# Shaping a minibinder against a bacterial tRNA adenosine deaminase

The target is a tRNA-specific adenosine deaminase from Pseudomonadota, an enzyme that converts adenosine to inosine in tRNA.

Target sequence: MSTEQTDQQWMRQALDLAQHAADLGEVPVGALVVLDGQIIGRGWNRPITGHDPCAHAEVIALREAALAVQNYRLVNADLYVTLEPCMMCAGAIVHARIRRVIYGALEPKAGALSVSFKRSRWRISITSPT

The 78-residue starting binder: MIRYLLNAEGMTLEEAREYYRRMAGPEVDVFRGDDGEVYVEIPERASYRTRAAVKFALLKQEFQPDFPARVRRFLRRR

Predicted complex (target, then binder):
């Protein structure tokens, strides 16, 4: 199975987590942390129901993953998230030493009447921090 | 206005428009542009919830099999 096909399958599972958030009245964001072909952390967005401004899908998935490996450094792990991370989550991702962030993104065209598109199902950002 | 290209294969414009409005709210529109392509469009100042819901719907279309049938099933609910 190619790397793209594998990333697609992980993203589908992140979408299921996003659906769970939606079913609870939350903004629909889901995230997975994957290490060595295994999901080690899962999260869905819940700042409203959890009364926690930091309870984004990414942060929850990172916390679960860190507990699973007993280390806050998740070296060589990949993060799959259904929406581009905000600044808070990006900081957590860098601090956790995540290797790759795969996020669901579309390249919108700004401006009401002009059309420019580049179909992109996701973007990859490599965060190789020291 | 922010526009995203929409793949409307297997759906009418009316089906797609109703789906996106139910998913993301009344500010959302779906239309065929002068270039013949179909777009989903939201105001630049749309809420984070609206923007995220539109992107969620678009992403589901890319990854869910039989998406048009899922849309029609969703639309039949009251």
């Amino acid at each position: 199975m190619s790397t793209e096909q594998t990333d697609q399958q992980w993203m589908r599972q992140a979408l299921d987590l996003a659906q769970h958030a939606a079913d609870l009245g939350e903004v629909p964001v889901g995230a997975l942390v994957v290490l060595d072909g295994q999901i080690i952390g899962r999260g869905w967005n819940r700042p409203i129901t959890g009364h926690d401004p930091c309870a984004h899908a990414e942060v929850i998935a990172l916390r679960e993953a860190a507990l699973a490996v007993q280390n806050y450094r998740l070296v060589n792990a990949d993060l799959y998230v259904t929406l581009e991370p905000c600044m808070m989550c990006a900081g957590a991702i860098v601090h956790a030493r995540i290797r790759r962030v795969i996020y669901g993104a579309l390249e919108p065209k700004a401006g009401a009447l002009s059309v420019s598109f580049k179909r992109s199902r996701w973007r990859i950002s490599i965060t190789s921090p020291t | 206005m922010i526009r995203y290209l929409l793949n409307a294969e297997g759906m009418t414009l009316e089906e797609a428009r109703e789906y996106y409005r139910r998913m993301a709210g009344p500010e959302v529109d779906v239309f065929r542009g002068d270039d013949g392509e179909v777009y989903v469009e939201i105001p630049e100042r749309a809420s984070y919830r609206t923007r995220a819901a539109v992107k969620f719907a678009l992403l589901k279309q890319e990854f869910q099999p039989d998406f048009p049938a899922r849309v029609r099933r969703f639309l039949r609910r009251r």

The site runs along the target's helix from Gln8 to Asp23 and into the loop from Gly25 to Pro28. It also takes in Thr82 and Leu83 on another loop, and Gly104 and Leu106 on a strand. The binder lays its second helix across this surface. All structures and binding outcomes here are computer predictions, not experimental measurements.

Each round makes one binder mutation in the best design so far and is judged against that design.

## The loop after the second helix, and the first strand

Round 1 changes Gln64 to Phe, and predicted binding improves. The glutamine has no stable partner, whereas the ring lies against the target's Arg12 and Leu15, probably covering the leucine and the greasy stem of the arginine. The binder also shifts, bringing its Lys55 against the target's Leu106. Phe64 is carried forward.

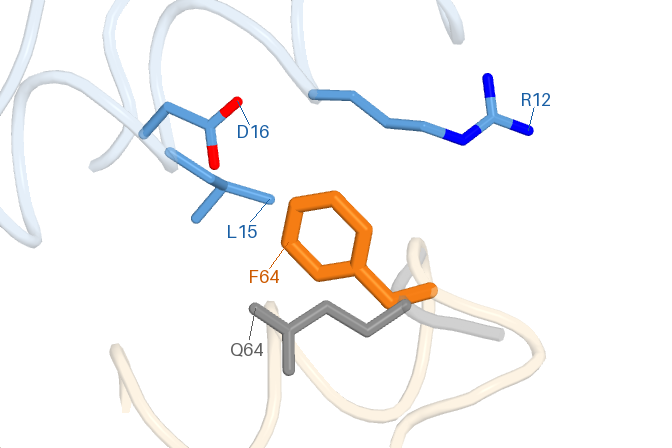
Gln64 to Phe beside the target's Arg12, Leu15 and Asp16, with the old side chain gray, the new one orange and target residues blue. In every panel, a dashed line is a polar contact in that particular model; some don't hold up in repeat predictions, and the text doesn't count them.

Round 2, Leu5 to Asp, leaves predicted binding about the same. The leucine rests on the target's Lys109, while the aspartate finds no lasting contact despite its opposite charge. The binder's Leu59 also loses touch with the target's Thr82. Neither contact seems important, and Leu5 stays.

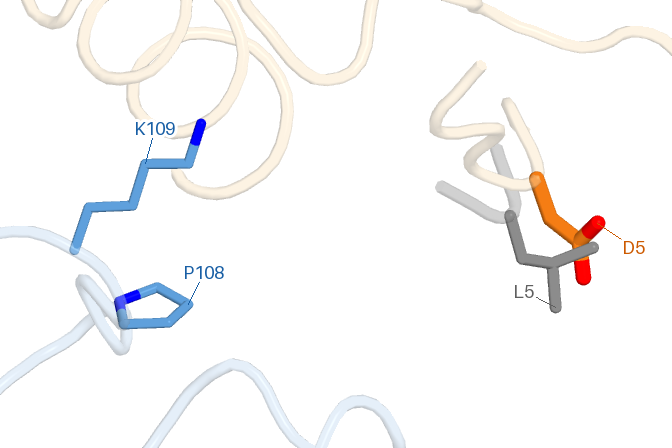
Leu5 to Asp, with the target's Pro108 and Lys109.

## The middle of the second helix and the loop beyond it

Round 3 takes Leu59 to Tyr, and the design is far less likely to bind, by the model. Leucine sits against the target's Leu15, Thr82 and Gly104. Tyrosine keeps these, reaches Ala105, Leu106 and Leu113, and hydrogen-bonds to the backbone of Gly104 and Ala105. The added contacts do not explain the loss, though a large polar ring may fit poorly in a space that suits leucine. Leu59 is retained.

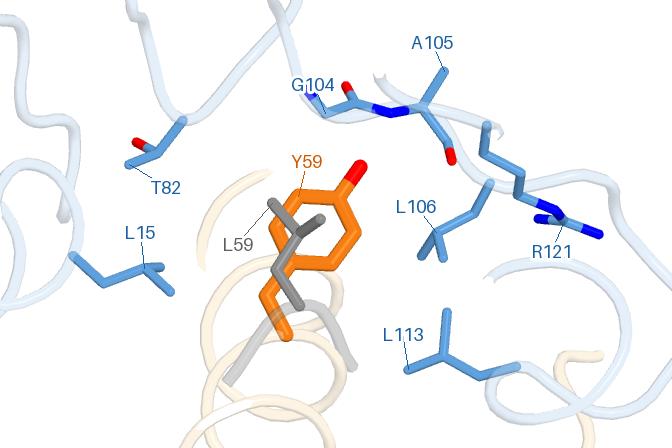
Leu59 to Tyr among the target's Leu15, Thr82, Gly104, Ala105, Leu106, Leu113 and Arg121.

With Phe56 to Lys in round 4, predicted binding drops sharply. Phenylalanine nestles among the target's Leu15, Ala18, Gln19 and Pro28, and with lysine the model cannot place the binder reliably. Burying a charge in this mostly nonpolar patch is the likely problem, so Phe56 stays.

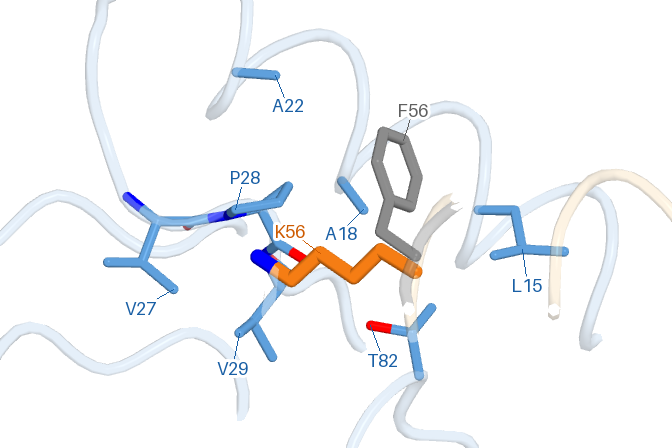
Phe56 to Lys, laid onto the earlier design's pose, with the target's Leu15, Ala18, Ala22, Val27, Pro28, Val29 and Thr82.

Round 5 tries Phe64 to Val, which reduces predicted binding. Valine gives up the ring's packing on the target's Arg12 and Leu15 and gains no partner. Since glutamine makes no stable contact here either, the position seems to need both reach and a broad nonpolar face. Phe64 remains.

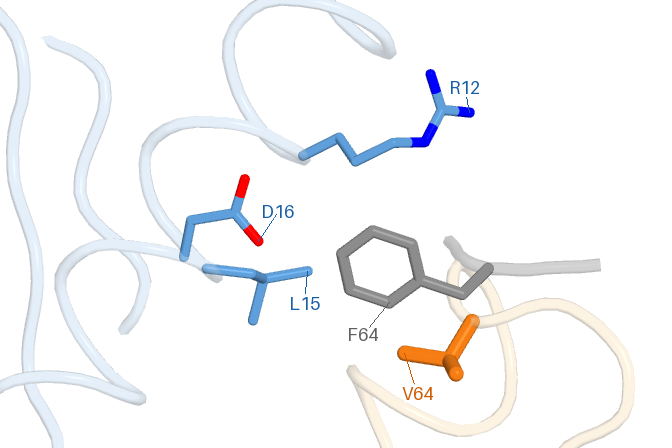
Phe64 to Val near the target's Arg12, Leu15 and Asp16.

## The first strand and Lys55

Arg3 to Thr, in round 6, makes little difference to predicted binding. The arginine only grazes the target's Pro108, Gly111 and Phe117. With threonine, the main chain hydrogen-bonds to the backbone of the target's Lys109, and the binder's Arg70 pairs with the target's Asp16. These gains bring no clear benefit, and the mutation is dropped.

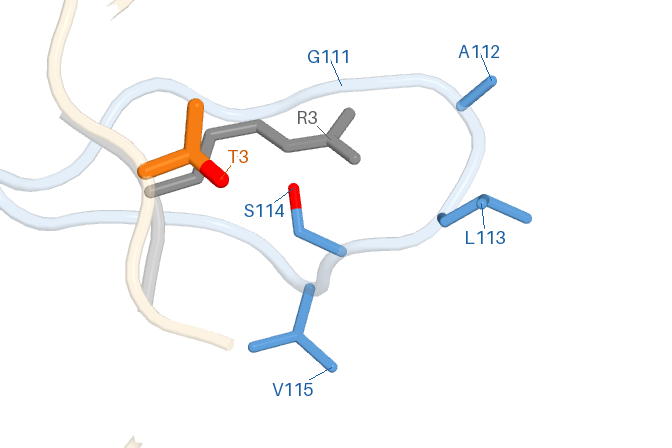
Arg3 to Thr, with the target's stretch from Gly111 to Val115.

In round 7, Lys55 to Ala makes binding less likely, by the model. Lysine lies against the target's Leu83 and Leu106, while alanine just brushes Leu83. The binder's Leu58 also comes away from Leu106. The lysine's long hydrocarbon stem probably supplies packing that a methyl group cannot, and it is kept.

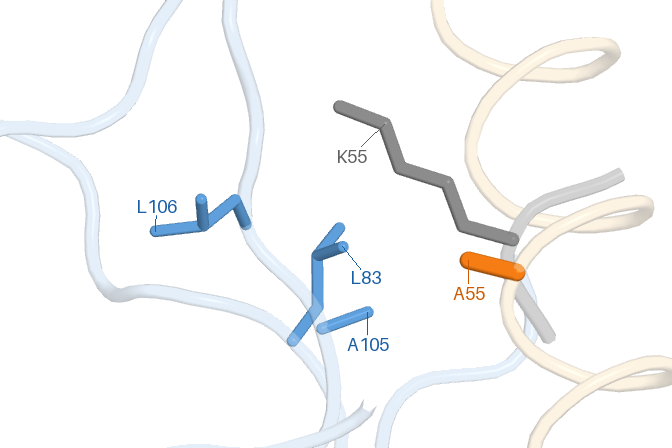
Lys55 to Ala beside the target's Leu83, Ala105 and Leu106.

Round 8 changes Leu5 to Trp, with predicted binding essentially unchanged. The side chain trades the target's Lys109 for Arg119, and the binder's Leu59 again leaves the target's Thr82. Leucine, aspartate and tryptophan all fare alike, suggesting that this position is peripheral. Leu5 stays.

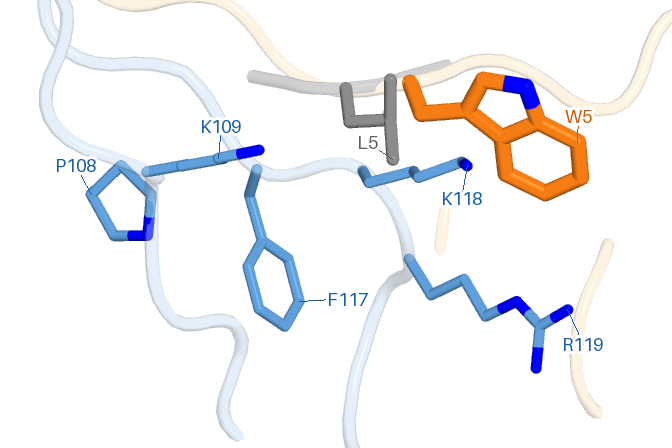
Leu5 to Trp, with the target's Pro108, Lys109, Phe117, Lys118 and Arg119.

## Facing the target's N-terminal helix

Predicted binding holds steady in round 9, Phe56 to Leu. Leucine meets the same target residues as the ring: Leu15, Ala18, Gln19 and Pro28. Elsewhere, the binder's Met23 and Ala52 pick up the target's Gln19 and Pro28, respectively, while its Leu59 loses Thr82. Taken with the lysine result, this suggests a need for nonpolar bulk, aromatic or not. The best design so far keeps Phe56.

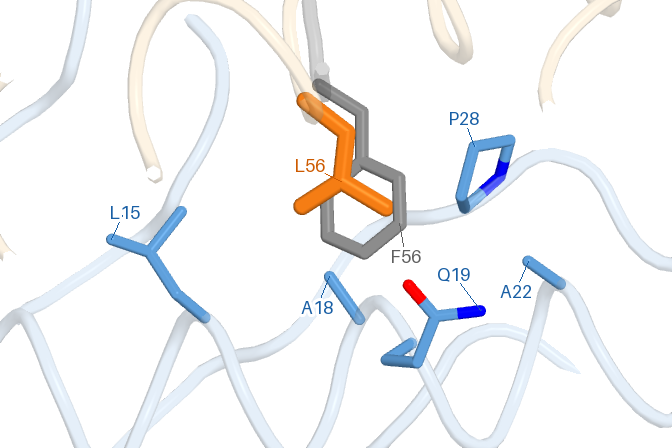
Phe56 to Leu among the target's Leu15, Ala18, Gln19, Ala22 and Pro28.

Round 10, Phe63 to Leu, gives a design more likely to bind, by the model. Leucine keeps the packing on the target's Gln8, Met11 and Leu15 and the backbone hydrogen bond to Arg12, but gives up the ring's packing on Arg12 and Trp122. The binder shifts, so that its Leu59 reaches the target's Met11 and Val115 and its Lys60 meets Leu15. A smaller nonpolar side chain may let the helix seat better. Leu63 is carried forward.

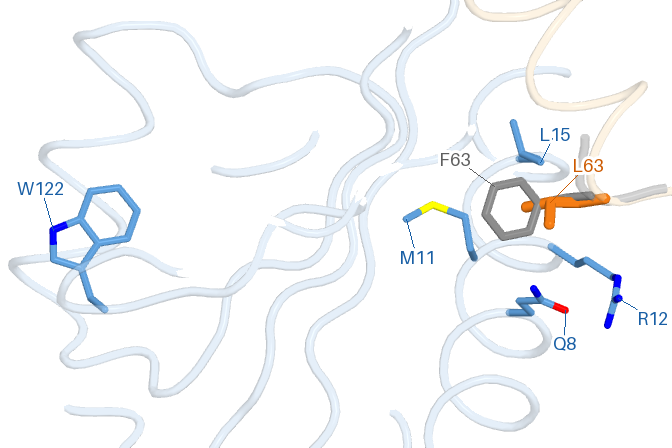
Phe63 to Leu, with the target's Gln8, Met11, Arg12, Leu15 and Trp122.

Round 11 swaps Arg77 to Gln, and predicted binding barely moves. The arginine, at the binder's tail, forms a salt bridge with the target's Asp23 that glutamine does not replace. Such a pair may be worth little when water competes for both charges. Arg77 is left in place.

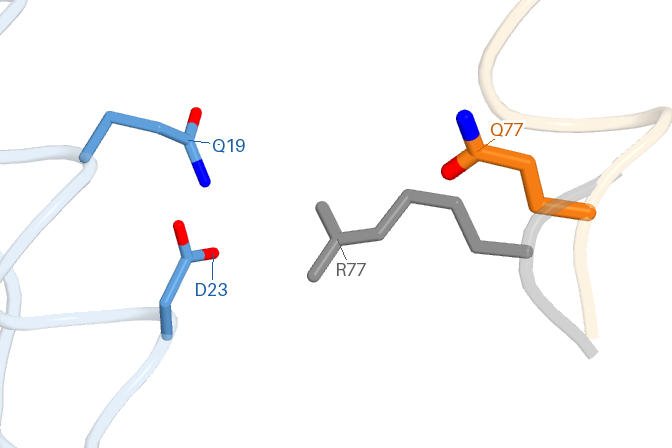
Arg77 to Gln near the target's Gln19 and Asp23.

## Along the second helix

Tyr48 to Glu, in round 12, lowers predicted binding. The tyrosine lies on the target's Val27, whereas glutamate holds no steady contact, and the binder's Lys55 slips off the target's Leu83 as well. A carboxylate is probably a poor cover for these nonpolar loop residues. Tyr48 stays.

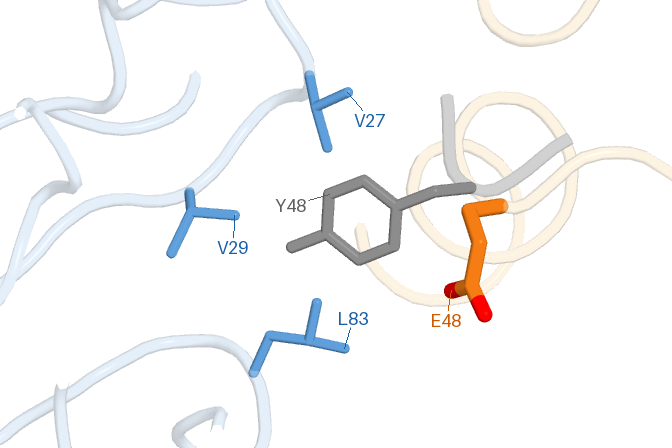
Tyr48 to Glu beside the target's Val27, Val29 and Leu83.

Round 13 changes Leu63 to Gln, and predicted binding is reduced. Glutamine keeps the backbone bond to the target's Arg12 and touches Leu15 and Trp122, but loses Gln8 and Met11. The binder's Leu59 also parts from the target's Val115. Being smaller than phenylalanine is apparently not enough: the side chain seems to need to be nonpolar too. Leu63 is retained.

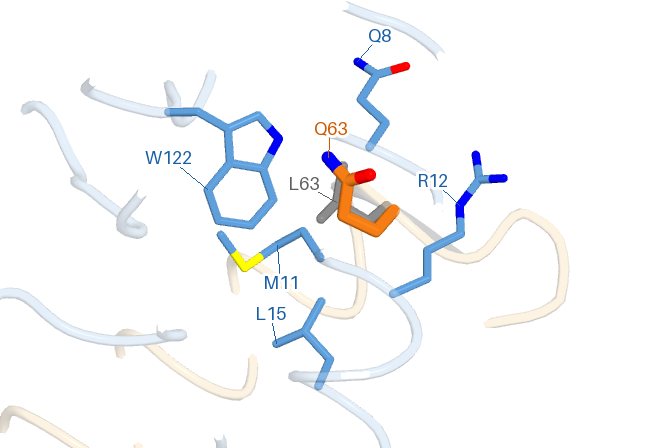
Leu63 to Gln, with the target's Gln8, Met11, Arg12, Leu15 and Trp122.

In round 14, Lys60 to Met improves predicted binding. Both side chains lie on the target's Leu15, but methionine gives up the lysine's hydrogen bond to Gln19. The binder's Met23 now meets the target's Ala22, and its Ala53 meets Pro28. An uncharged, flexible chain beside Leu15 plausibly outweighs the lost bond. Met60 joins the best design so far.

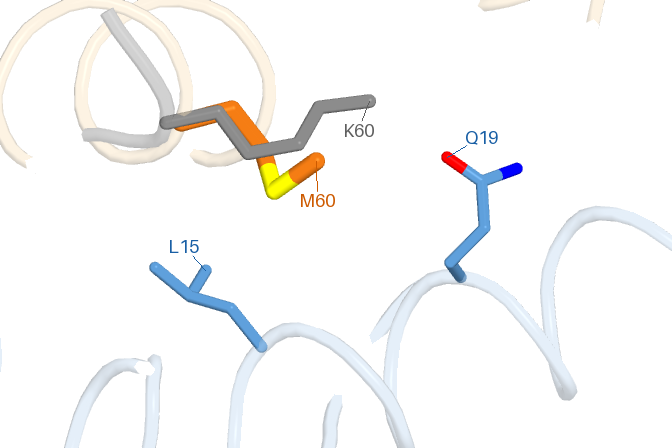
Lys60 to Met beside the target's Leu15 and Gln19.

## Around the target's Leu106 and Val115

Round 15, Tyr4 to Val, has no clear effect on predicted binding. Valine keeps the tyrosine's contact with the target's Leu106 and adds Leu113. The binder's Leu58, Leu59 and Leu63 gain the target's Val115, Phe117 and Arg12, respectively. Why this extra packing brings no advantage is unclear, and Tyr4 stays.

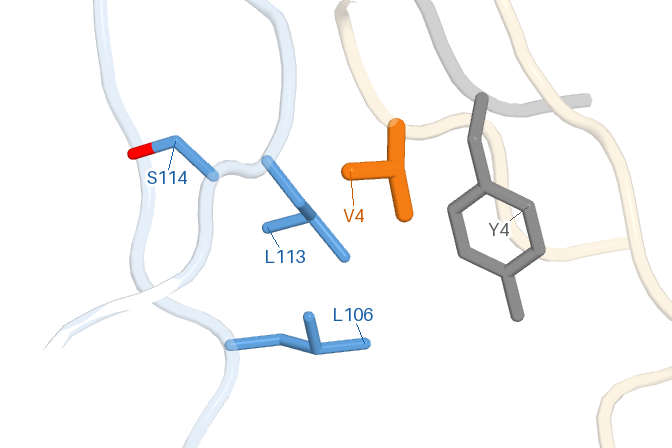
Tyr4 to Val, with the target's Leu106, Leu113 and Ser114.

After Glu62 to Ser in round 16, the design is about as likely to bind, by the model. The glutamate has no lasting partner in the best design so far. Serine touches the target's Val115, and the binder's Leu63 again picks up the target's Arg12. So small a side chain probably buries little surface, and the mutation is not kept.

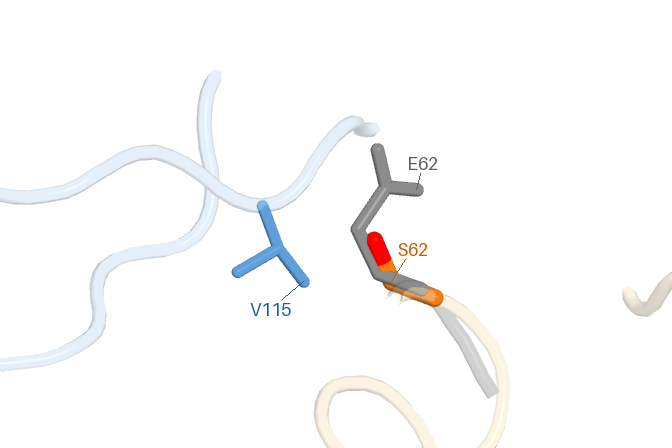
Glu62 to Ser next to the target's Val115.

## The whole interface

The best design overall combines Gln64 to Phe, Phe63 to Leu and Lys60 to Met. Its predicted binding is far better than the starting binder's, and the model is confident about its interface.

Final sequence: MIRYLLNAEGMTLEEAREYYRRMAGPEVDVFRGDDGEVYVEIPERASYRTRAAVKFALLMQELFPDFPARVRRFLRRR

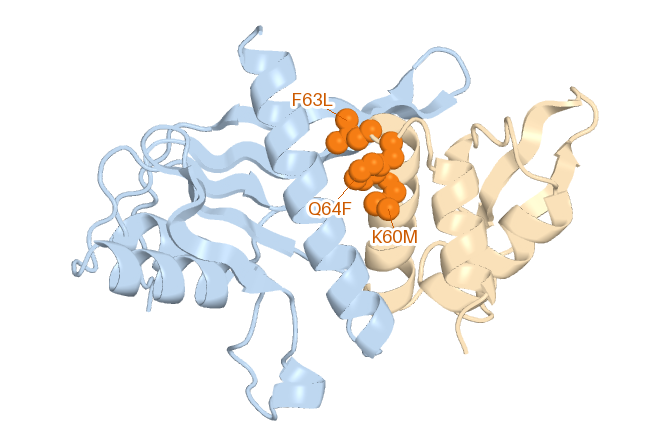
The final complex, with the target pale blue, the binder pale orange and the side chains that differ from the start as orange spheres.

The predictions favor nonpolar packing around the target's Leu15, supplied by binder positions 56, 59, 60, 63 and 64. Position 56 accepts Phe or Leu, and position 59 prefers Leu to Tyr. Met does better than Lys at 60, Leu beats both Phe and Gln at 63, and Phe outperforms Gln and Val at 64.

Further along the site, the model favors Tyr48 over the target's Val27 and a long side chain at 55 across the target's Leu83 and Leu106. The binder's Arg49 hydrogen-bonds to the backbone of the target's Gly25, but its importance is untested. Binder positions 3, 4, 5, 62 and 77 tolerate the substitutions tried.

The predictions argue against Lys at 56, Glu at 48, a polar amide at 63, tyrosine's extra bulk at 59 and short side chains at 55 or 64. Well-fitted nonpolar side chains appear to matter more on this target than extra hydrogen bonds or sheer number of contacts.